# A nanobody against a PIN domain protein from Bacteroidales

The starting design is a nanobody modelled against a largely helical face of its target, a PIN domain protein from Bacteroidales. Every structure and every change in binding described here is predicted, not measured.

Target: MGYLFDTNIFITAKNQLPADVWPTFWLRMSELILDGKVFTSTKVREEIERGNDELTLWMTQNHVPGFYIELDREILAQYAETLNWAKGNAVFSSTALDEYANVADSYLVATAAAKGMTLVTFEKSNPLSKRRVMIPDACSAIGVRYCDLNTALREMNVVI

Starting design: QVQLVETGGGLVQAGGSLRLSCAASGNIDSIIIMGWFRQAPGKQRELVAAIPYGRDTFYADSVKGRFTISRDNTKGSVYLQMNSLKPEDTAVYYCAAFGPSSRSSVDLYWGRGTQVTVSS

Co-folded model of the target and the binder:
């Protein structure tokens, strides 16, 4: 259905694929957004807006209605589910639980679950981590598909 | 097994302020998220603001900068400070809580609602 991008997808791309050297990448990303294939959350929007830089401007110029997924009742229910799962998992420290509840990661997992989207992230599974809830592990627990950027681009038939 | 009681609604002129309060009782330690929804006549109930366990908060774009949600976890209370009110804020405001239930991992509990009317 759709691909939900975390903040680090955009930030890493800005830092490693700057538009003056890689203009085709950013054109193709704009096309995916305009075609309604790529989405992100309002929490990601807030994080990017705090940077107040060329990425902020690019995001403002390159979106359609619905690109930023707003929190609704369905997403909030999934947010409660993923937080409940984390609290019930004996591996996680209280600090890890507090962090998970206060960062965009848990919101993104909830959004992907509620909307049937594939969450796109560079994070790797680490189910024994006491200090941090990893996006892939949270996704697996709630039944959310996840993949990295290259996998998402291949599935969307994007060749730069 | 969570009961929610809203107070603080009423009639206010545009530009004015109101503070809504919601008291939770019952198994309040199990509550994961508290929030406020609203429903205007002929419209679906929509999320206004939410405050999960922890310090993060969420606001609908239409109220951001004007409304502030806060939570007292020791009392099981949630508050909505509503400033710079507009006629489009007129609605029944419902307190909501998400917490575990016997039938599912998480369930949604509602208060009875409190009317907010903003006159022009």
């Amino acid at each position: 259905m759709g691909y939900l991008f975390d903040t680090n997808i955009f930030i890493t791309a800005k830092n490693q694929l700057p538009a003056d050297v890689w203009p085709t990448f950013w054109l193709r990303m704009s096309e995916l957004i305009l075609d309604g294939k790529v989405f992100t959350s309002t929490k990601v929007r807030e994080e990017i807006e705090r940077g107040n830089d060329e990425l902020t401007l690019w995001m403002t110029q390159n979106h359609v209605p619905g690109f930023y997924i707003e929190l609704d009742r369905e997403i909030l229910a999934q947010y409660a589910e993923t937080l409940n799962w984390a609290k019930g998992n004996a591996v996680f420290s209280s600090t890890a639980l507090d962090e998970y509840a206060n960062v965009a990661d848990s919101y993104l997992v909830a959004t992907a679950a509620a909307k049937g989207m594939t969450l796109v992230t560079f994070e790797k599974s680490n189910p024994l981590s006491k200090r941090r809830v990893m996006i892939p592990d949270a996704c697996s627990a709630i039944g959310v598909r996840y993949c990295d950027l290259n996998t998402a681009l291949r599935e969307m038939n994007v060749v730069i | 097994q969570v009961q929610l009681v809203e107070t603080g609604g009423g009639l206010v002129q545009a530009g004015g302020s109101l503070r809504l309060s919601c008291a939770a009782s019952g198994n309040i330690d199990s509550i994961i998220i508290m929030g406020w929804f609203r429903q205007a006549p002929g419209k679906q109930r929509e999320l206004v603001a939410a405050i999960p366990y922890g310090r993060d908060t969420f606001y609908a774009d239409s109220v951001k900068g004007r409304f502030t949600i806060s939570r007292d976890n020791t009392k099981g209370s949630v508050y909505l400070q509503m400033n710079s009110l507009k006629p489009e804020d007129t609605a029944v405001y419902y307190c909501a809580a998400f917490g575990p239930s016997s039938r599912s991992s998480v369930d949604l509990y509602w208060g009875r609602g409190t009317q907010v009317t903003v006159s022009s």

Residues are numbered sequentially along each chain, not by an antibody scheme. The nanobody uses both its framework and its three binding loops, CDR1 to CDR3. Its I32 and I33 (CDR1), A50 and P52 (CDR2), and F98, V106 and L108 (CDR3) cover the target helix from R73 to N84, joined by framework residues F37 and L47. Binder F58 rests on target L71, in the loop before that helix.

Beside this mostly nonpolar patch lies a polar one. Binder D56, D61 and K64 form salt bridges with target K43, R45 and E46, respectively, and the CDR2 backbone hydrogen-bonds to target K43 and N102. Each variant is made from the working design, the best so far, and is compared with it.

1. G54N+R55H+F98M+V106K is strongly disfavored by the calculation. Beforehand, binder G54 and R55 lie by target N102, while F98 and V106 cover the target helix between L76 and N84. The variant cannot be placed reliably, so its new contacts are unknown. Losing an aromatic ring and adding a charge against the helix could both be costly, but neither effect is isolated.

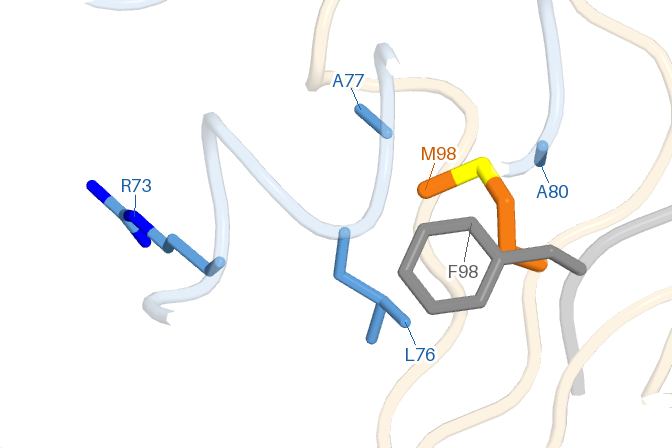
F98M near target R73, L76, A77 and A80, with the old side chain gray, the new one orange and target residues blue. These views use one predicted model apiece and draw its polar contacts as dashes; only those that persist from model to model count as bonds in the text.

2. Y53I+F58L+F98W+S105E is predicted to bind worse. I53 reaches target L83, L58 touches target L76 as well as L71, W98 keeps the old ring's partners, and E105 finds no lasting contact. Elsewhere, binder F37 and A50 lose target L76, and binder L47 loses target L71. The new side chains may find room at the expense of their neighbors' fit.

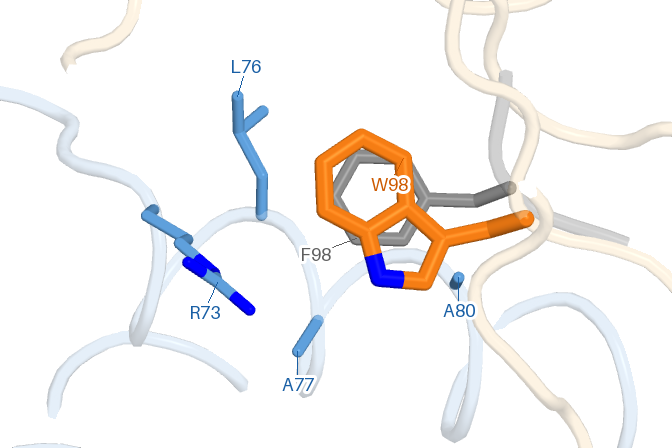
F98W beside target R73, L76, A77 and A80.

3. With S102T, predicted binding is essentially unchanged. Neither serine nor threonine at this CDR3 position engages the target consistently, so the added methyl group presumably has little to act on. Binder F58 picks up target K43 and Y107 without evident benefit.

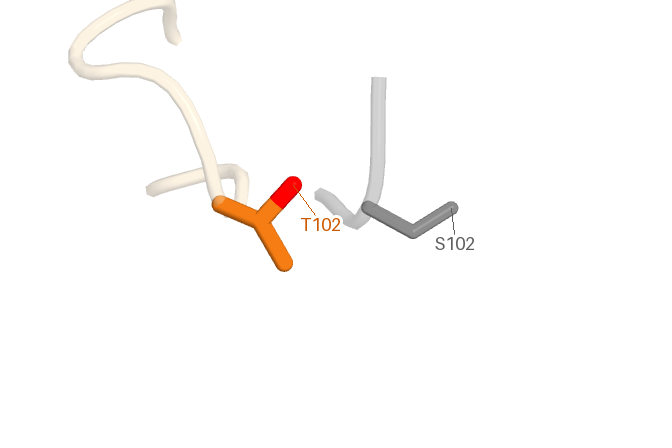
S102T, with the old binder laid onto the new pose and no target residue close enough to draw.

4. I32L makes little difference to predicted binding. The CDR1 side chain keeps target A80 and N84 and trades L83 for K87, apparently an even exchange between isomers of similar hydrophobicity. The starting design remains the working design.

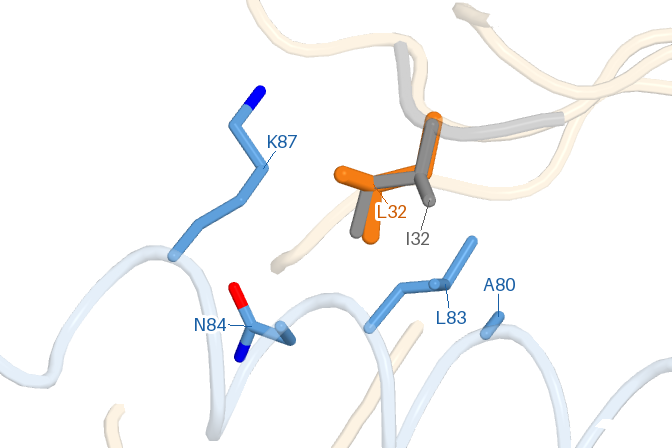
I32L beside target A80, L83, N84 and K87.

5. F58A is predicted to boost binding. The CDR2 phenyl ring lay against target L71, whereas alanine only grazes target K43, L71 and Y107. Meanwhile binder D61 settles against target E70 and gains a backbone hydrogen bond to it. Removing bulk may let the neighboring framework sit closer, outweighing the lost contact. This variant becomes the working design.

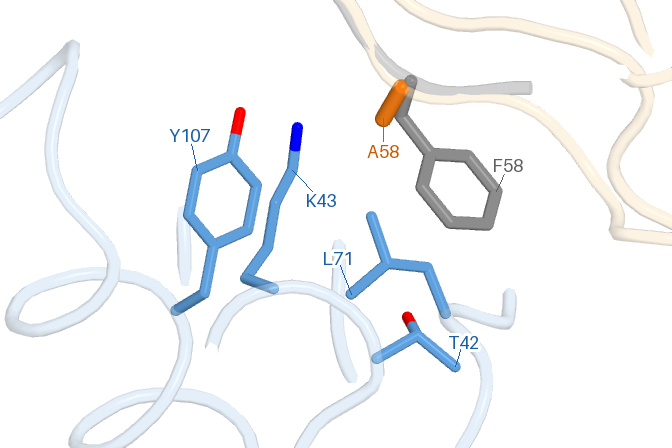
F58A among target T42, K43, L71 and Y107.

6. Predicted binding is sharply reduced by I33Y+S105K. Y33 keeps the isoleucine's contacts with target Y79 and A80, and also touches target L76 and hydrogen-bonds to its backbone. Position 105 skims target E81 before and after. These contacts do not explain the loss, though a large ring may be hard to accommodate so close to the helix.

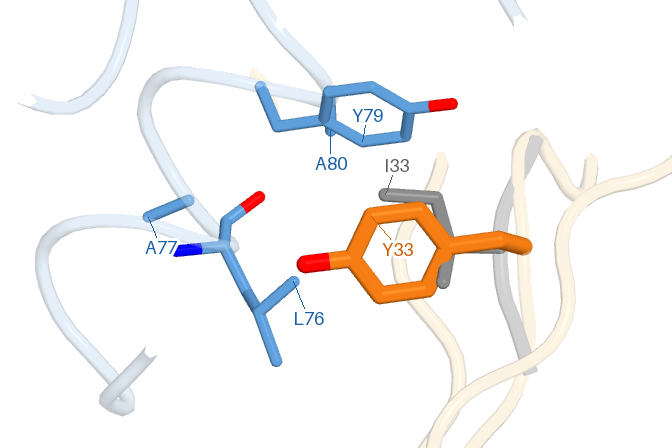
I33Y beside target L76, A77, Y79 and A80.

7. I33K is predicted to bind far worse. Isoleucine lies against target Y79 and A80, and with lysine no dependable bound arrangement emerges. Here a single mutation is responsible. A likely reason is the cost of stripping water from a charged group at a largely nonpolar site.

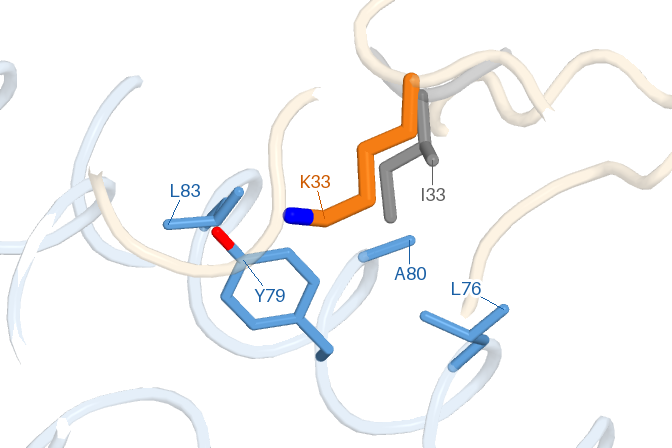
I33K laid onto the earlier design's pose, near target L76, Y79, A80 and L83.

8. The calculation strongly disfavors A50E+R55Y+S104K+L108F. In the working design, A50 touches target L76, R55 pairs with target D98, S104 brushes target N84, and L108 leans on target R73. The variant's placement is too uncertain to assign contacts. A carboxylate pressed against a leucine is a plausible liability, although any of the mutations could contribute.

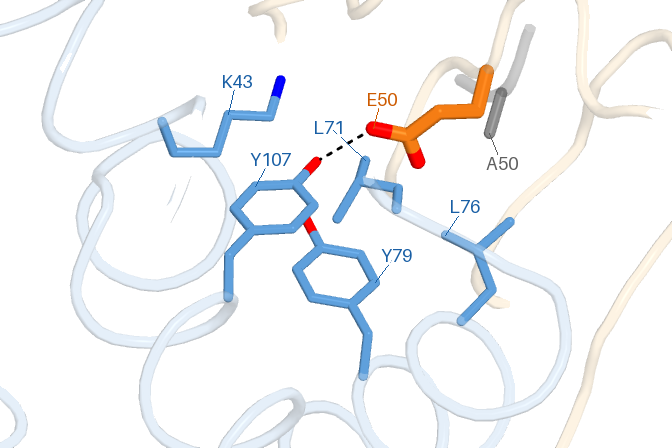
A50E among target K43, L71, L76, Y79 and Y107.

9. I32L+L108E is favored by the calculation. L32 adds target K87 to the position's contacts with A80, L83 and N84. In CDR3, E108 lies along target R73 as the leucine did, and also forms a salt bridge with it. Since I32L alone was neutral in an earlier background, the charge pair is the likelier explanation, though L108E is not tested alone. Both mutations are carried forward.

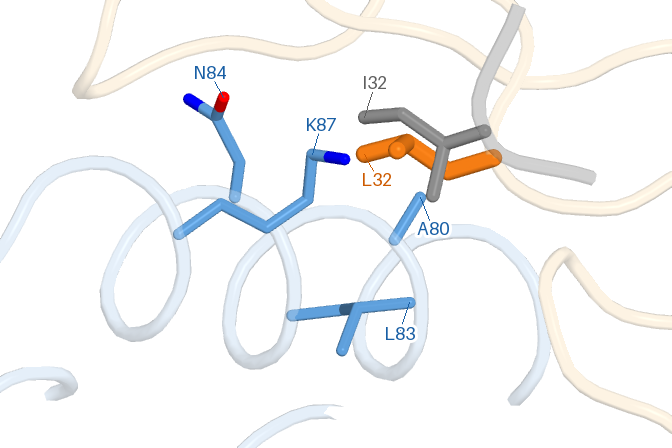
I32L with target A80, L83, N84 and K87.

10. S104A+E108D leaves predicted binding about the same and is not adopted. The shorter aspartate keeps the salt bridge to target R73 but no longer lies along it, while binder position 104 stays marginal, near target N84. This suggests that charge matters more than length at binder position 108.

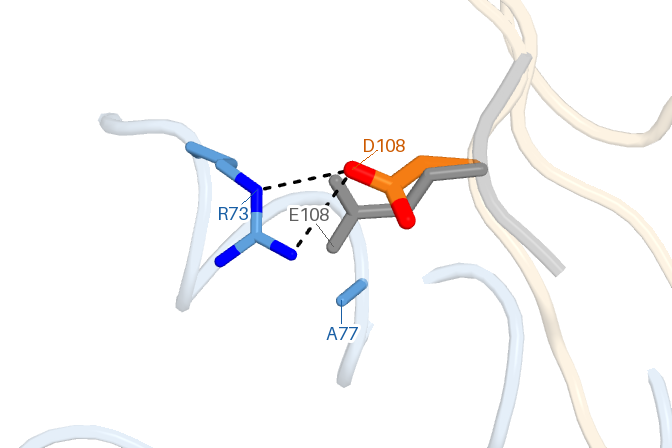
E108D beside target R73 and A77.

11. D56S is neither favored nor disfavored by the calculation. In CDR2, the salt bridge to target K43 becomes a hydrogen bond, and hydrogen bonding to target N102 and Y107 continues. Serine also removes a negative charge from beside target E46, which may offset the lost ion pair. The working design keeps D56.

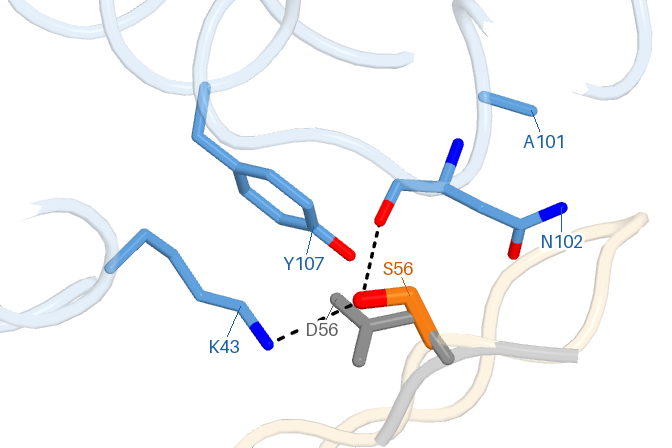
D56S among target K43, A101, N102 and Y107.

12. R55N+T57V+F98W+E108N is predicted to diminish binding. Binder positions 55 and 57 retain their backbone hydrogen bonds to target N102 and K43. W98 touches target A80 in place of R73, and N108 offers target R73 a hydrogen bond instead of a salt bridge. A looser hold on that arginine is a reasonable inference, but the mutations cannot be separated.

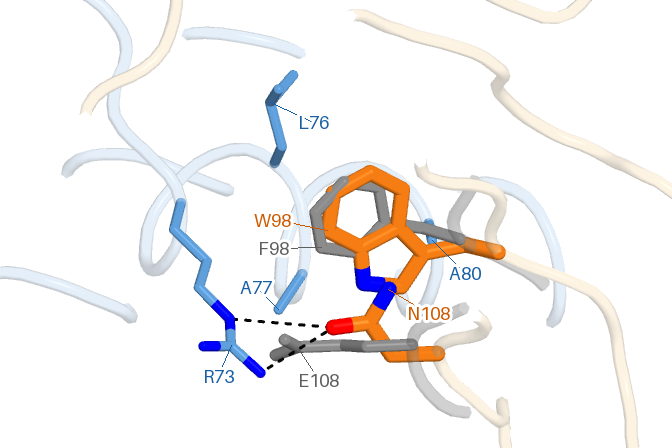
F98W and E108N beside target R73, L76, A77 and A80.

13. For S105Y, predicted binding is effectively unchanged. The CDR3 serine only skims target E81, and tyrosine finds no stable partner, so its larger surface seems to go unused. Binder V106 loses a backbone hydrogen bond to target E81 at no apparent cost. The mutation is not kept.

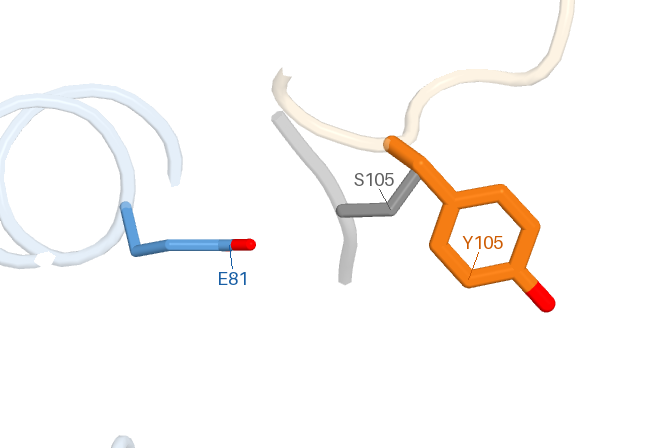
S105Y near target E81.

14. Y53R+D56N+P100F+S105P is disfavored by the calculation. R53 brings a positive charge near target K87, which the tyrosine grazed, and N56 gives up the salt bridge to target K43 while making new hydrogen bonds. F100 and P105 stay by target N84 and E81, respectively. Poorer charge matching may outweigh the added bonds, although variant 11 shows that this salt bridge can be spared.

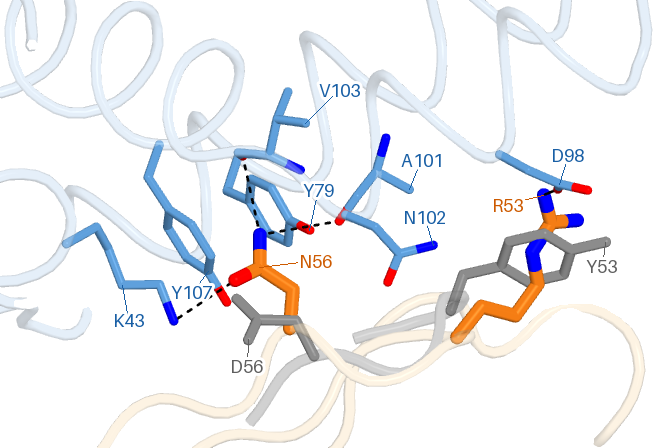
D56N and Y53R with target K43, Y79, D98, A101, N102, V103 and Y107.

15. With F98N+R103H, predicted binding is greatly reduced. F98 spanned target R73, L76 and A77, whereas the small, polar asparagine reaches only A80. Binder L47 and A50 also lose target L76. Position 103 goes from no regular contact to a glancing one with target E81. Uncovering the target's L76 is the most plausible cause, though F98N is not isolated.

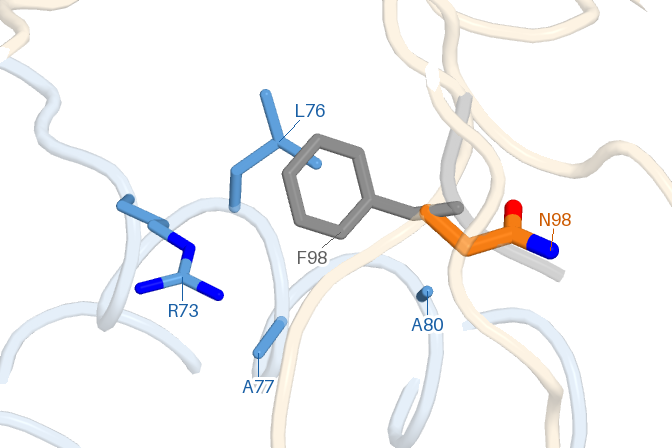
F98N beside target R73, L76, A77 and A80.

16. R55L has no appreciable effect on predicted binding and is not retained. This CDR2 position hydrogen-bonds to target N102 through its backbone with either side chain, which probably explains why such different chemistry is tolerated.

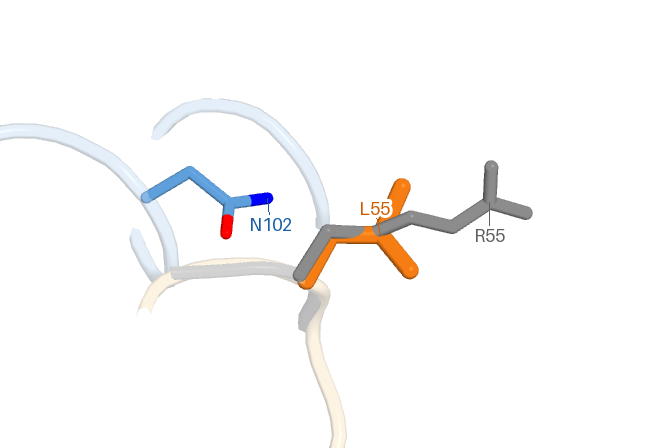
R55L beside target N102.

17. Predicted binding is improved by I33V+G54T+P100A+S104T. V33 stays small and nonpolar, touching target L76 as well as Y79. Where glycine made only faint contact, T54 rests on target D98 and A101 and hydrogen-bonds to N102, a site suited to its mix of methyl and hydroxyl. A100 draws back from target N84 and T104 remains peripheral, while binder S105 and V106 gain contact with that asparagine. The gain belongs to the set, which enters the working design whole.

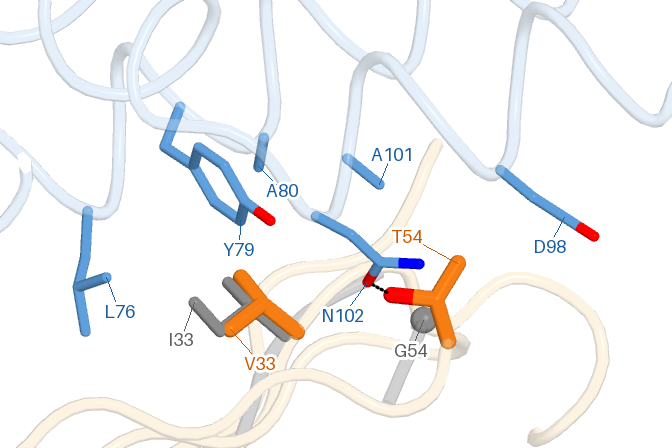
I33V and G54T with target L76, Y79, A80, D98, A101 and N102.

The best design overall is variant 17, which carries I32L+I33V+G54T+F58A+P100A+S104T+L108E. It is predicted to bind far better than the starting design, and its interface is modelled with confidence.

Final design: QVQLVETGGGLVQAGGSLRLSCAASGNIDSILVMGWFRQAPGKQRELVAAIPYTRDTAYADSVKGRFTISRDNTKGSVYLQMNSLKPEDTAVYYCAAFGASSRTSVDEYWGRGTQVTVSS

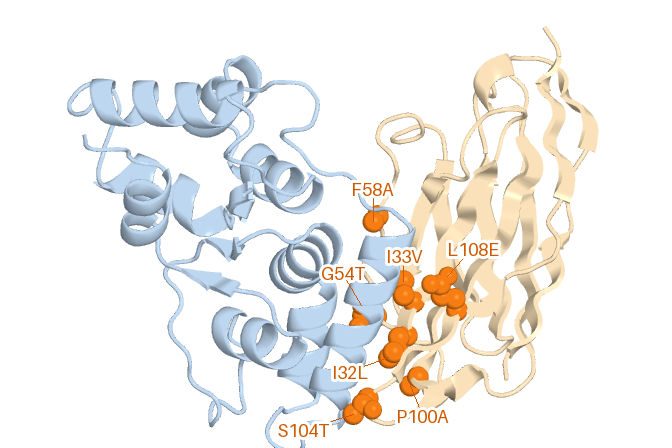
The whole final complex, with the target pale blue, the binder pale orange and side chains that differ from the start as orange spheres.

Against this target, the predictions favor close nonpolar cover of the helix around L76, Y79 and A80, supplied by binder L32, V33, F37, A50, P52 and F98. Position 33 suits a compact aliphatic residue. Phenylalanine is the safest choice at 98, since every variant replacing it fares worse, though always alongside other mutations.

Around that core, the favored designs have an acidic residue at binder position 108 facing target R73, alanine rather than phenylalanine at 58, and threonine at 54 beside target N102. They keep the salt bridges from binder D61 and K64 to target R45 and E46, which no variant tests, and the final CDR3 backbone hydrogen-bonds to target N84. Binder positions 55, 56, 102 and 105 each accept a substitution with little predicted effect.

The clearest thing to avoid is lysine at binder position 33. Evidence from combined mutations also cautions against a bulky ring at 33, a charge at 50, a small polar residue at 98, and a positive charge near target K87. Added contacts alone are a poor guide to predicted binding, particularly when they come with a loss of cover over target L76.